# Side-chain replacements in a nanobody designed against FliS

The target was the flagellar protein FliS from Actinomycetes.

Target sequence: MSADPRARYLHQRVMTATPGQRVVMLYDRLALDLTRADDALADTVSDVYSAGQHVDHAMQIVAELAGSLRHERGGPADNLASIYYYLLGELTAVRGGATARLAGARDIVGTLRDAWSTAVTSTMAPAAAGAWVG

Starting nanobody (VHH), numbered sequentially along the chain: QVQLVESGGGLVQAGGSLRLSCAASGIIVRLTFMAWYRQDPGKQRALVARIFIANITNYDDSVKGRFTISRDNAKNTVHLQMNSLKPEDTAVYYCNAQDFVLLEDYWGQGTQVTVSS

Here is the predicted structure of the unmutated complex.
């Protein structure tokens, strides 16, 4: 056991998060990344490099969500998987200079985050977590 | 309990228009994937139109340019505007909803659309 009780406590907190809570945490960070990218682009001197780093991190989170989604051909996750692939395409376009597409991507992420936050607050059932690779 | 109630079907002459409506309760339309499916006798239900987050839409090729799916988040409803109707559009039309979290599908009872030549 670490000599630092705070580190032990924090480790236990992370290890006991429900799968649904972990998904909300990913959406929170994803939303933050896209907000930071938008802020960097809106600055008096647009910081395309910094915005690009935030978009890259956001794309990694979307890829993690897509890869963690337990997904069979024709299965119940098809629509959600389609949204993740769409987001990756939009963020790739933003990375390539189509920065107007960032607003639509943020709207999608915000809506998904709203749905998951509501479900977690209402004690989301383990069945929702079953759609994710463990 | 989730309920989806379709309305707006009926008999119409070829070239005419209908507006289908789907009233949802027990789910929030803004936070679900909404769709219209059709079913011909003896066949499986087939996708006609789907609306995703941010009003991203997807249509079967046979209805592109003639049908428009839309939603009204304030009324918690989804619509299918059907223009330039053809006899081959005759079918039972079903509203479908899938939530973002549980990924469970819900279905209405269907509404008949009949297009006469």

All structures and binding outcomes described here were predicted computationally, not measured.

## 1. F33->Y and V101->Y

The first variant combined F33->Y in the nanobody's CDR1 with V101->Y in CDR3, and it greatly underperformed the starting design in silico. F33 had rested against target N79, L80 and I83, and V101 against target A115, W116 and A119. Tyrosine may have crowded either largely nonpolar patch, but the variant could not be placed reliably on FliS and was discarded.

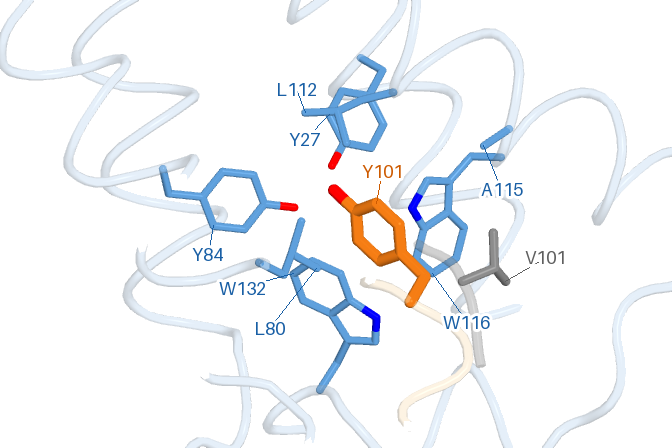
V101->Y is overlaid on the starting pose, with the old side chain in gray, the new one in orange and target residues, including L112, A115 and W116, in blue. The close-ups each come from a single predicted structure, whose polar contacts are dashed; the description keeps to bonds found in a majority of the models.

## 2. F33->S and Q98->F

Pairing F33->S with the CDR3 replacement Q98->F produced a large predicted loss. Q98 had formed hydrogen bonds to target N79 and the backbone of target P76, which a phenylalanine side chain cannot make, while serine removed the ring at position 33. Either change could explain why no dependable binding mode emerged, and neither was kept.

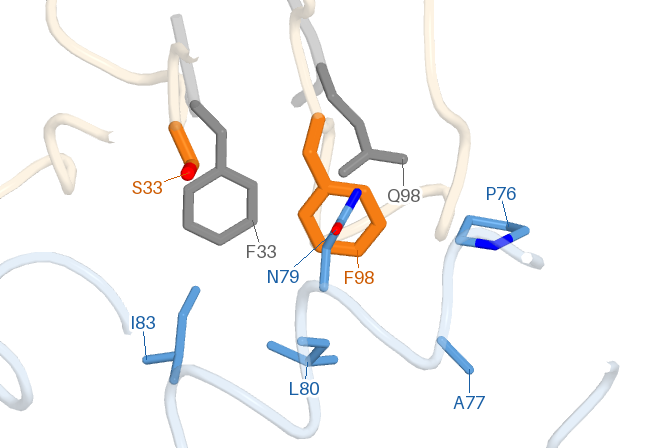
Q98->F and F33->S are shown with target P76, A77, N79, L80 and I83.

## 3. R50->S

The single CDR2 replacement R50->S was predicted to destabilize the complex severely. R50 had both lain against target N79 and hydrogen-bonded to it, and serine is probably too short to do either. The nanobody's placement became uncertain, so arginine was retained.

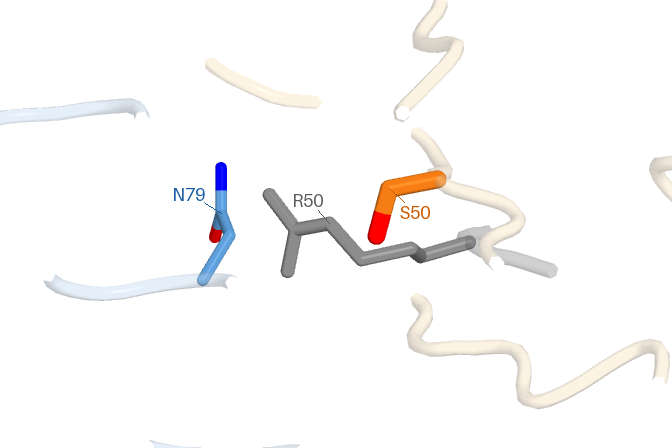
R50->S is shown beside target N79.

## 4. L31->I and F33->V

For L31->I with F33->V, both in CDR1, the predicted effect was strongly negative. L31 had contacted target T111, D114 and A115. Both new residues were hydrophobic, yet no credible complex resulted, suggesting that size or shape mattered at one or both positions. The starting design remained the best design so far.

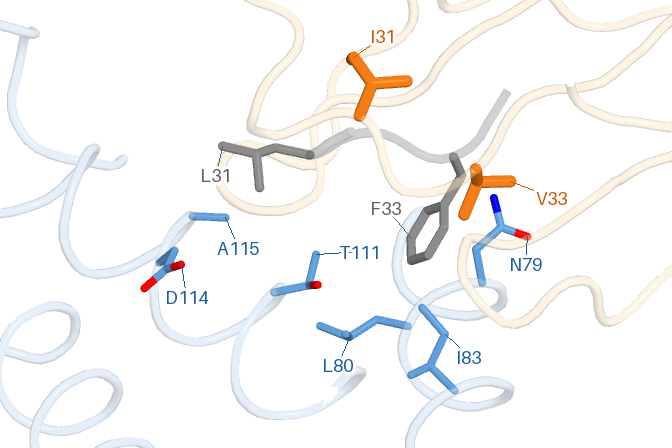
F33->V and L31->I appear with target N79, L80, I83, T111, D114 and A115.

## 5. L31->D and F33->Y

A variant carrying L31->D and F33->Y underperformed by a wide margin in silico and was dropped. In the original arrangement, aspartate would have put a negative charge beside target D114. Repulsion was plausible, but the new geometry was unresolved, and the tyrosine shared with variant 1 could equally have been responsible.

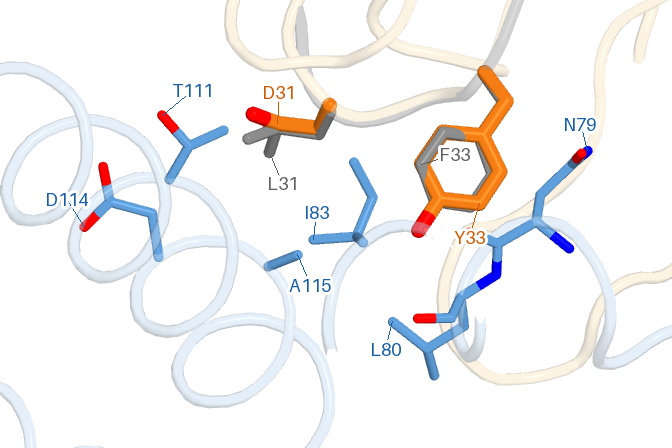
F33->Y and L31->D are overlaid on the starting pose near target N79, L80, I83 and D114.

## 6. F33->N

On its own, F33->N caused a large predicted loss and was rejected. A small polar amide probably could not substitute for the phenyl ring against target L80 and I83, and the nanobody no longer had a well-defined position. Changing residue 33 alone was therefore enough to disrupt the modelled interface.

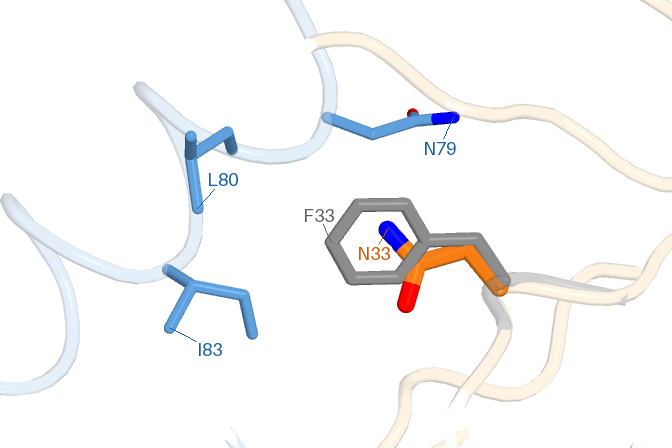
F33->N is superimposed on the starting pose with target N79, L80 and I83.

## 7. F33->Q and V101->S

Together, F33->Q and V101->S were predicted to destabilize the complex greatly. Both put polar groups where nonpolar side chains had covered the target, around L80 and W116 respectively. Reduced hydrophobic burial was a likely cause, although no trustworthy structure was available to confirm it. Neither was carried forward.

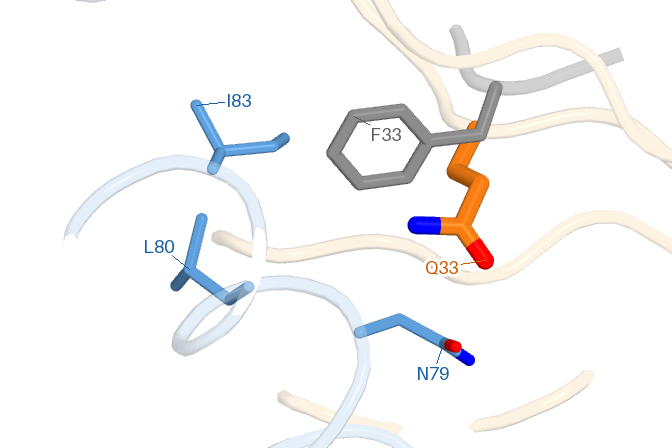
F33->Q is shown with target N79, L80 and I83.

## 8. R30->S and F52->Y

A large predicted loss followed R30->S in CDR1 and F52->Y in CDR2, and the pair was set aside. Serine could not preserve the salt bridge from R30 to target D114, and tyrosine added a hydroxyl to a ring that had touched target N79 and I83. The binding mode was uncertain, and the two effects could not be separated.

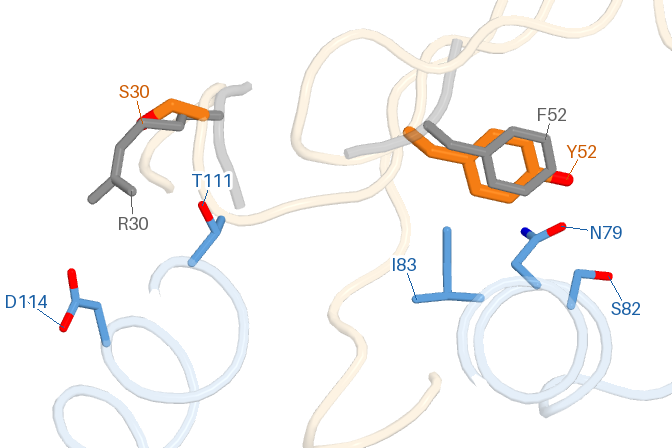
F52->Y and R30->S appear with target N79, S82, I83, T111 and D114.

## 9. F33->W and F52->S

The predicted effect of F33->W with F52->S was sharply negative. The two phenylalanines had shared target N79 and I83, so enlarging one ring and removing the other may have spoiled their joint fit against that helix. No convincing alternative arrangement appeared, and both phenylalanines stayed.

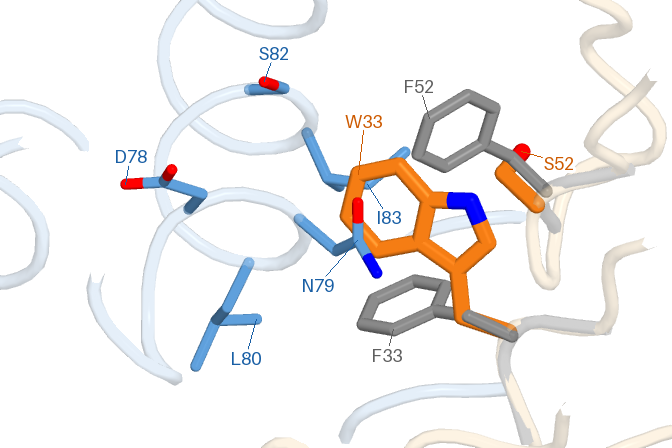
F33->W and F52->S are overlaid on the starting pose near target N79, L80, S82 and I83.

## 10. F33->L and I56->L

With F33->L and the CDR2 replacement I56->L, the nanobody heavily underperformed in silico. I56 had contacted target Y86, but the contacts of the leucines could not be established. Leucine may have been a poor substitute for the flat ring at position 33, although an effect at position 56 was not excluded. The starting design was still the best design so far.

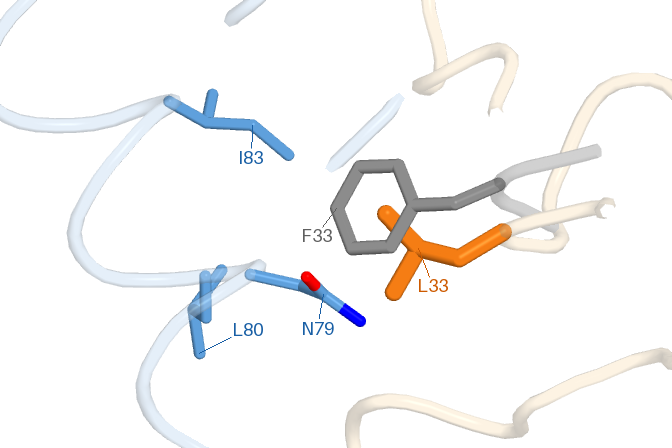
F33->L is shown with target N79, L80 and I83.

## 11. I56->V and L103->Y

Combining I56->V with L103->Y in CDR3 gave a predicted gain, and this variant became the best design so far. Although smaller, V56 kept the contact with target Y86 and also reached I83 and I108. Y103 stayed against target P76 and A77 but lacked leucine's contact with L80.

Elsewhere, binder A54 gained target D107, binder F100 exchanged target T111 for L80, and binder Q98 lost its hydrogen bond to the target P76 backbone. Closer seating of CDR2 may have outweighed the losses, but neither replacement was tested alone.

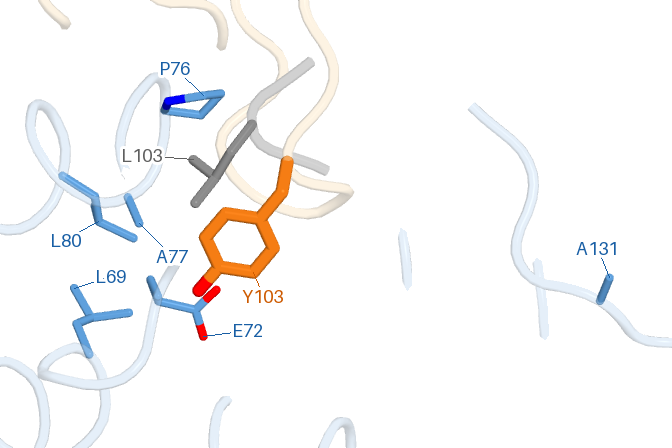
L103->Y is shown among target residues including P76, A77 and L80.

## 12. L31->Q and I53->V

Adding L31->Q and the CDR2 replacement I53->V had a negative predicted effect relative to variant 11, which was retained. Q31 kept leucine's contacts with target D114 and A115 and added a hydrogen bond to T118. V53 still touched target T111 and L112 but no longer reached I108. Binder F33 also lost target I83, and binder V101 lost target A115. The new hydrogen bond apparently did not compensate for the reduced nonpolar packing.

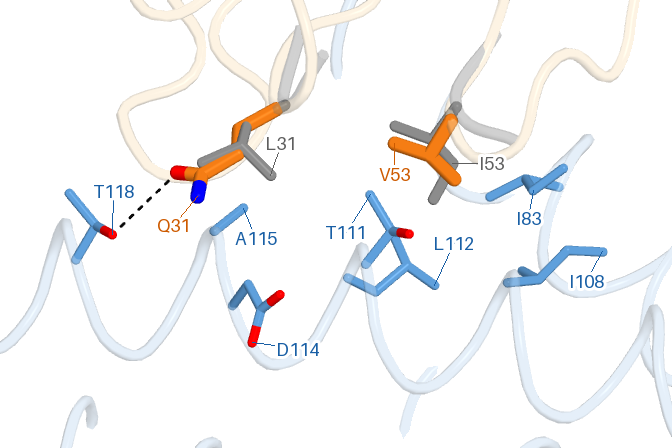
I53->V and L31->Q appear with target residues including I108, L112, D114 and T118.

## 13. R30->K and R50->G

The replacements R30->K and R50->G were predicted to destabilize the complex severely and were not adopted. Lysine could in principle have preserved the salt bridge to target D114, whereas glycine left no side chain to meet target N79. The complex was too uncertain to inspect, but variant 3 suggested that losing R50 could account for the result.

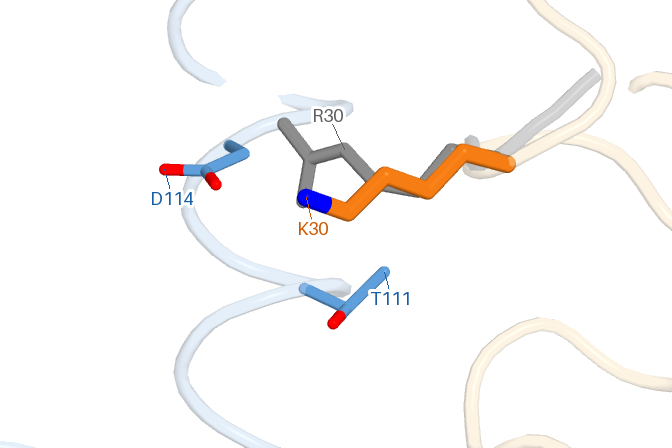
R30->K is overlaid on the earlier design's pose with target T111 and D114.

## 14. F33->H and V101->D

Introducing F33->H and V101->D led to a large predicted loss, leaving variant 11 in place. Histidine offered a smaller, more polar ring to target L80 and I83, and aspartate brought a charge to the nonpolar patch of target A115, W116 and A119. Either mismatch might explain the lack of a reliable docking arrangement.

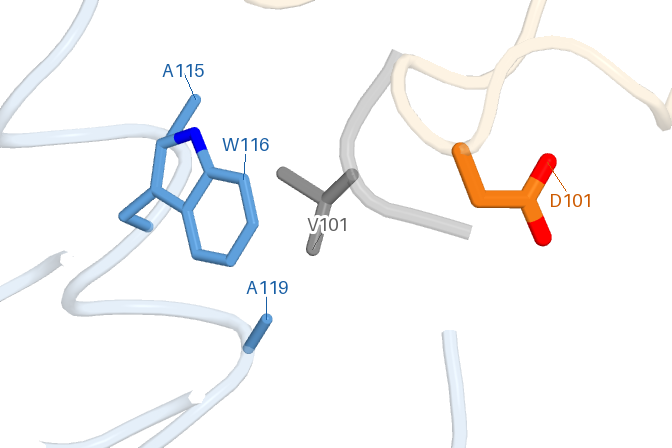
V101->D is overlaid on the earlier design's pose with target A115, W116 and A119.

## 15. Q98->D and Y103->E

The variant with Q98->D and Y103->E outperformed variant 11 in silico, and both replacements were carried forward. D98 preserved the hydrogen bond to target N79 but lost glutamine's contact with P76. E103 gave up tyrosine's packing against target P76 and A77 and formed a salt bridge with target R70. The nanobody shifted, and its R50 regained a hydrogen bond to target N79 that had been absent in variant 11. The added polar interactions may explain the gain, which could not be assigned to either replacement alone.

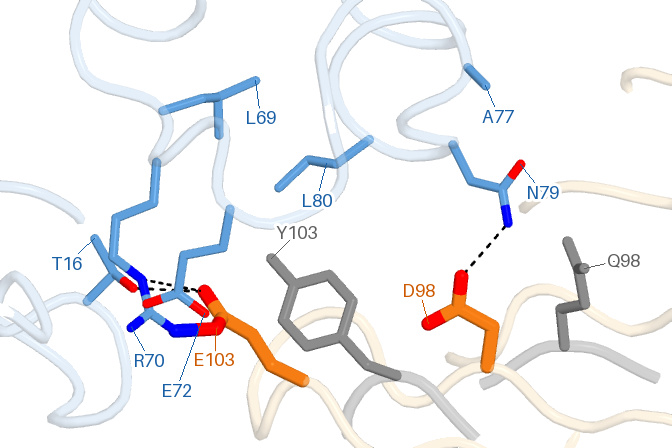
Y103->E and Q98->D are shown with target residues including R70, A77, N79 and L80.

## 16. V101->P

V101->P was predicted to stabilize the complex relative to variant 15, making this the best design so far. Proline touched the same target residues as valine: A115, W116 and A119. Nearby, binder D98 gained contact with target P76 and binder L102 with target A119, while the salt bridge from E103 to target R70 disappeared. Proline may have restrained CDR3 in a favorable shape while preserving a compact nonpolar surface, and the salt bridge appeared dispensable in this setting.

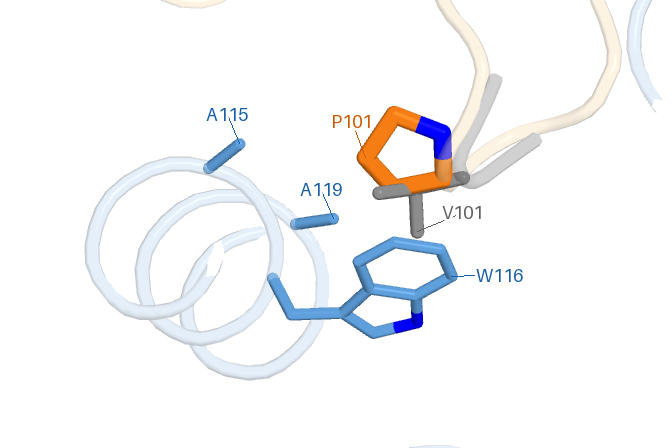
V101->P is shown with target A115, W116 and A119.

## 17. P101->A and E103->M

For P101->A with E103->M, the predicted effect was negative, and neither was kept. A101 retained target W116 but lost A115 and A119. M103 settled against target P76, which glutamate had only grazed. That added contact seemingly did not offset the loss of proline's surface or rigidity, although the replacements were not tested separately.

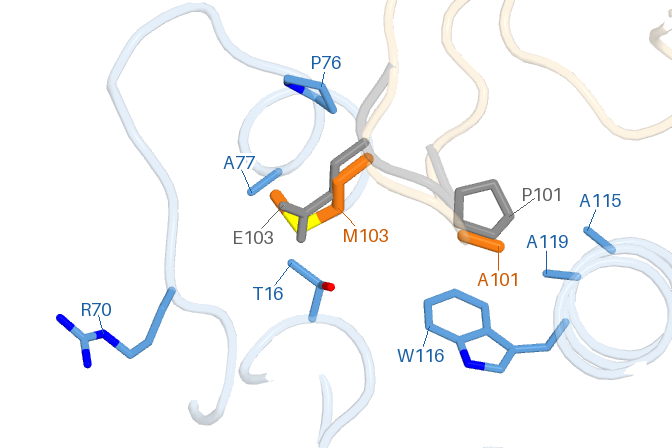
P101->A and E103->M appear with target residues including P76, A115, W116 and A119.

## The resulting design and what FliS favors

Variant 16 was the best design overall. It carried I56->V, Q98->D, V101->P and L103->E, and greatly outperformed the starting nanobody in silico.

Final sequence: QVQLVESGGGLVQAGGSLRLSCAASGIIVRLTFMAWYRQDPGKQRALVARIFIANVTNYDDSVKGRFTISRDNAKNTVHLQMNSLKPEDTAVYYCNADDFPLEEDYWGQGTQVTVSS

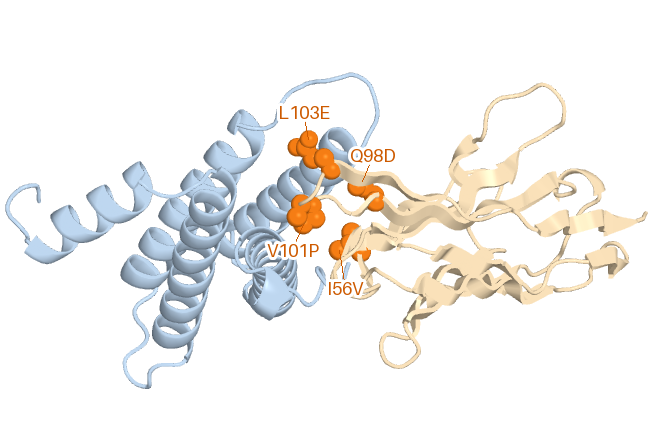
The whole final complex is shown with the target in pale blue, the binder in pale orange and side chains that differ from the start as orange spheres.

The predictions favored nonpolar coverage of the target's helices. Binder F33 and F52 placed aromatic rings around target N79 and I83, while aliphatic I53, A54 and V56 surrounded target I108. Binder L31, F100, P101 and L102 covered the patch around target A115, W116 and A119, with proline preferred over valine at position 101.

The favored polar contacts were hydrogen bonds from binder R50 and D98 to target N79. A salt bridge from binder R30 to target D114 also persisted, although its contribution was never isolated. Binder position 103 appeared more permissive, accommodating leucine, tyrosine and glutamate.

The predictions argued most directly against shortening R50 or giving up F33, whose every replacement accompanied a large loss, although only asparagine was tested alone. Paired replacements also suggested, less firmly, avoiding polar residues at binder positions 31 and 101 and smaller side chains at positions 52, 53 and 101.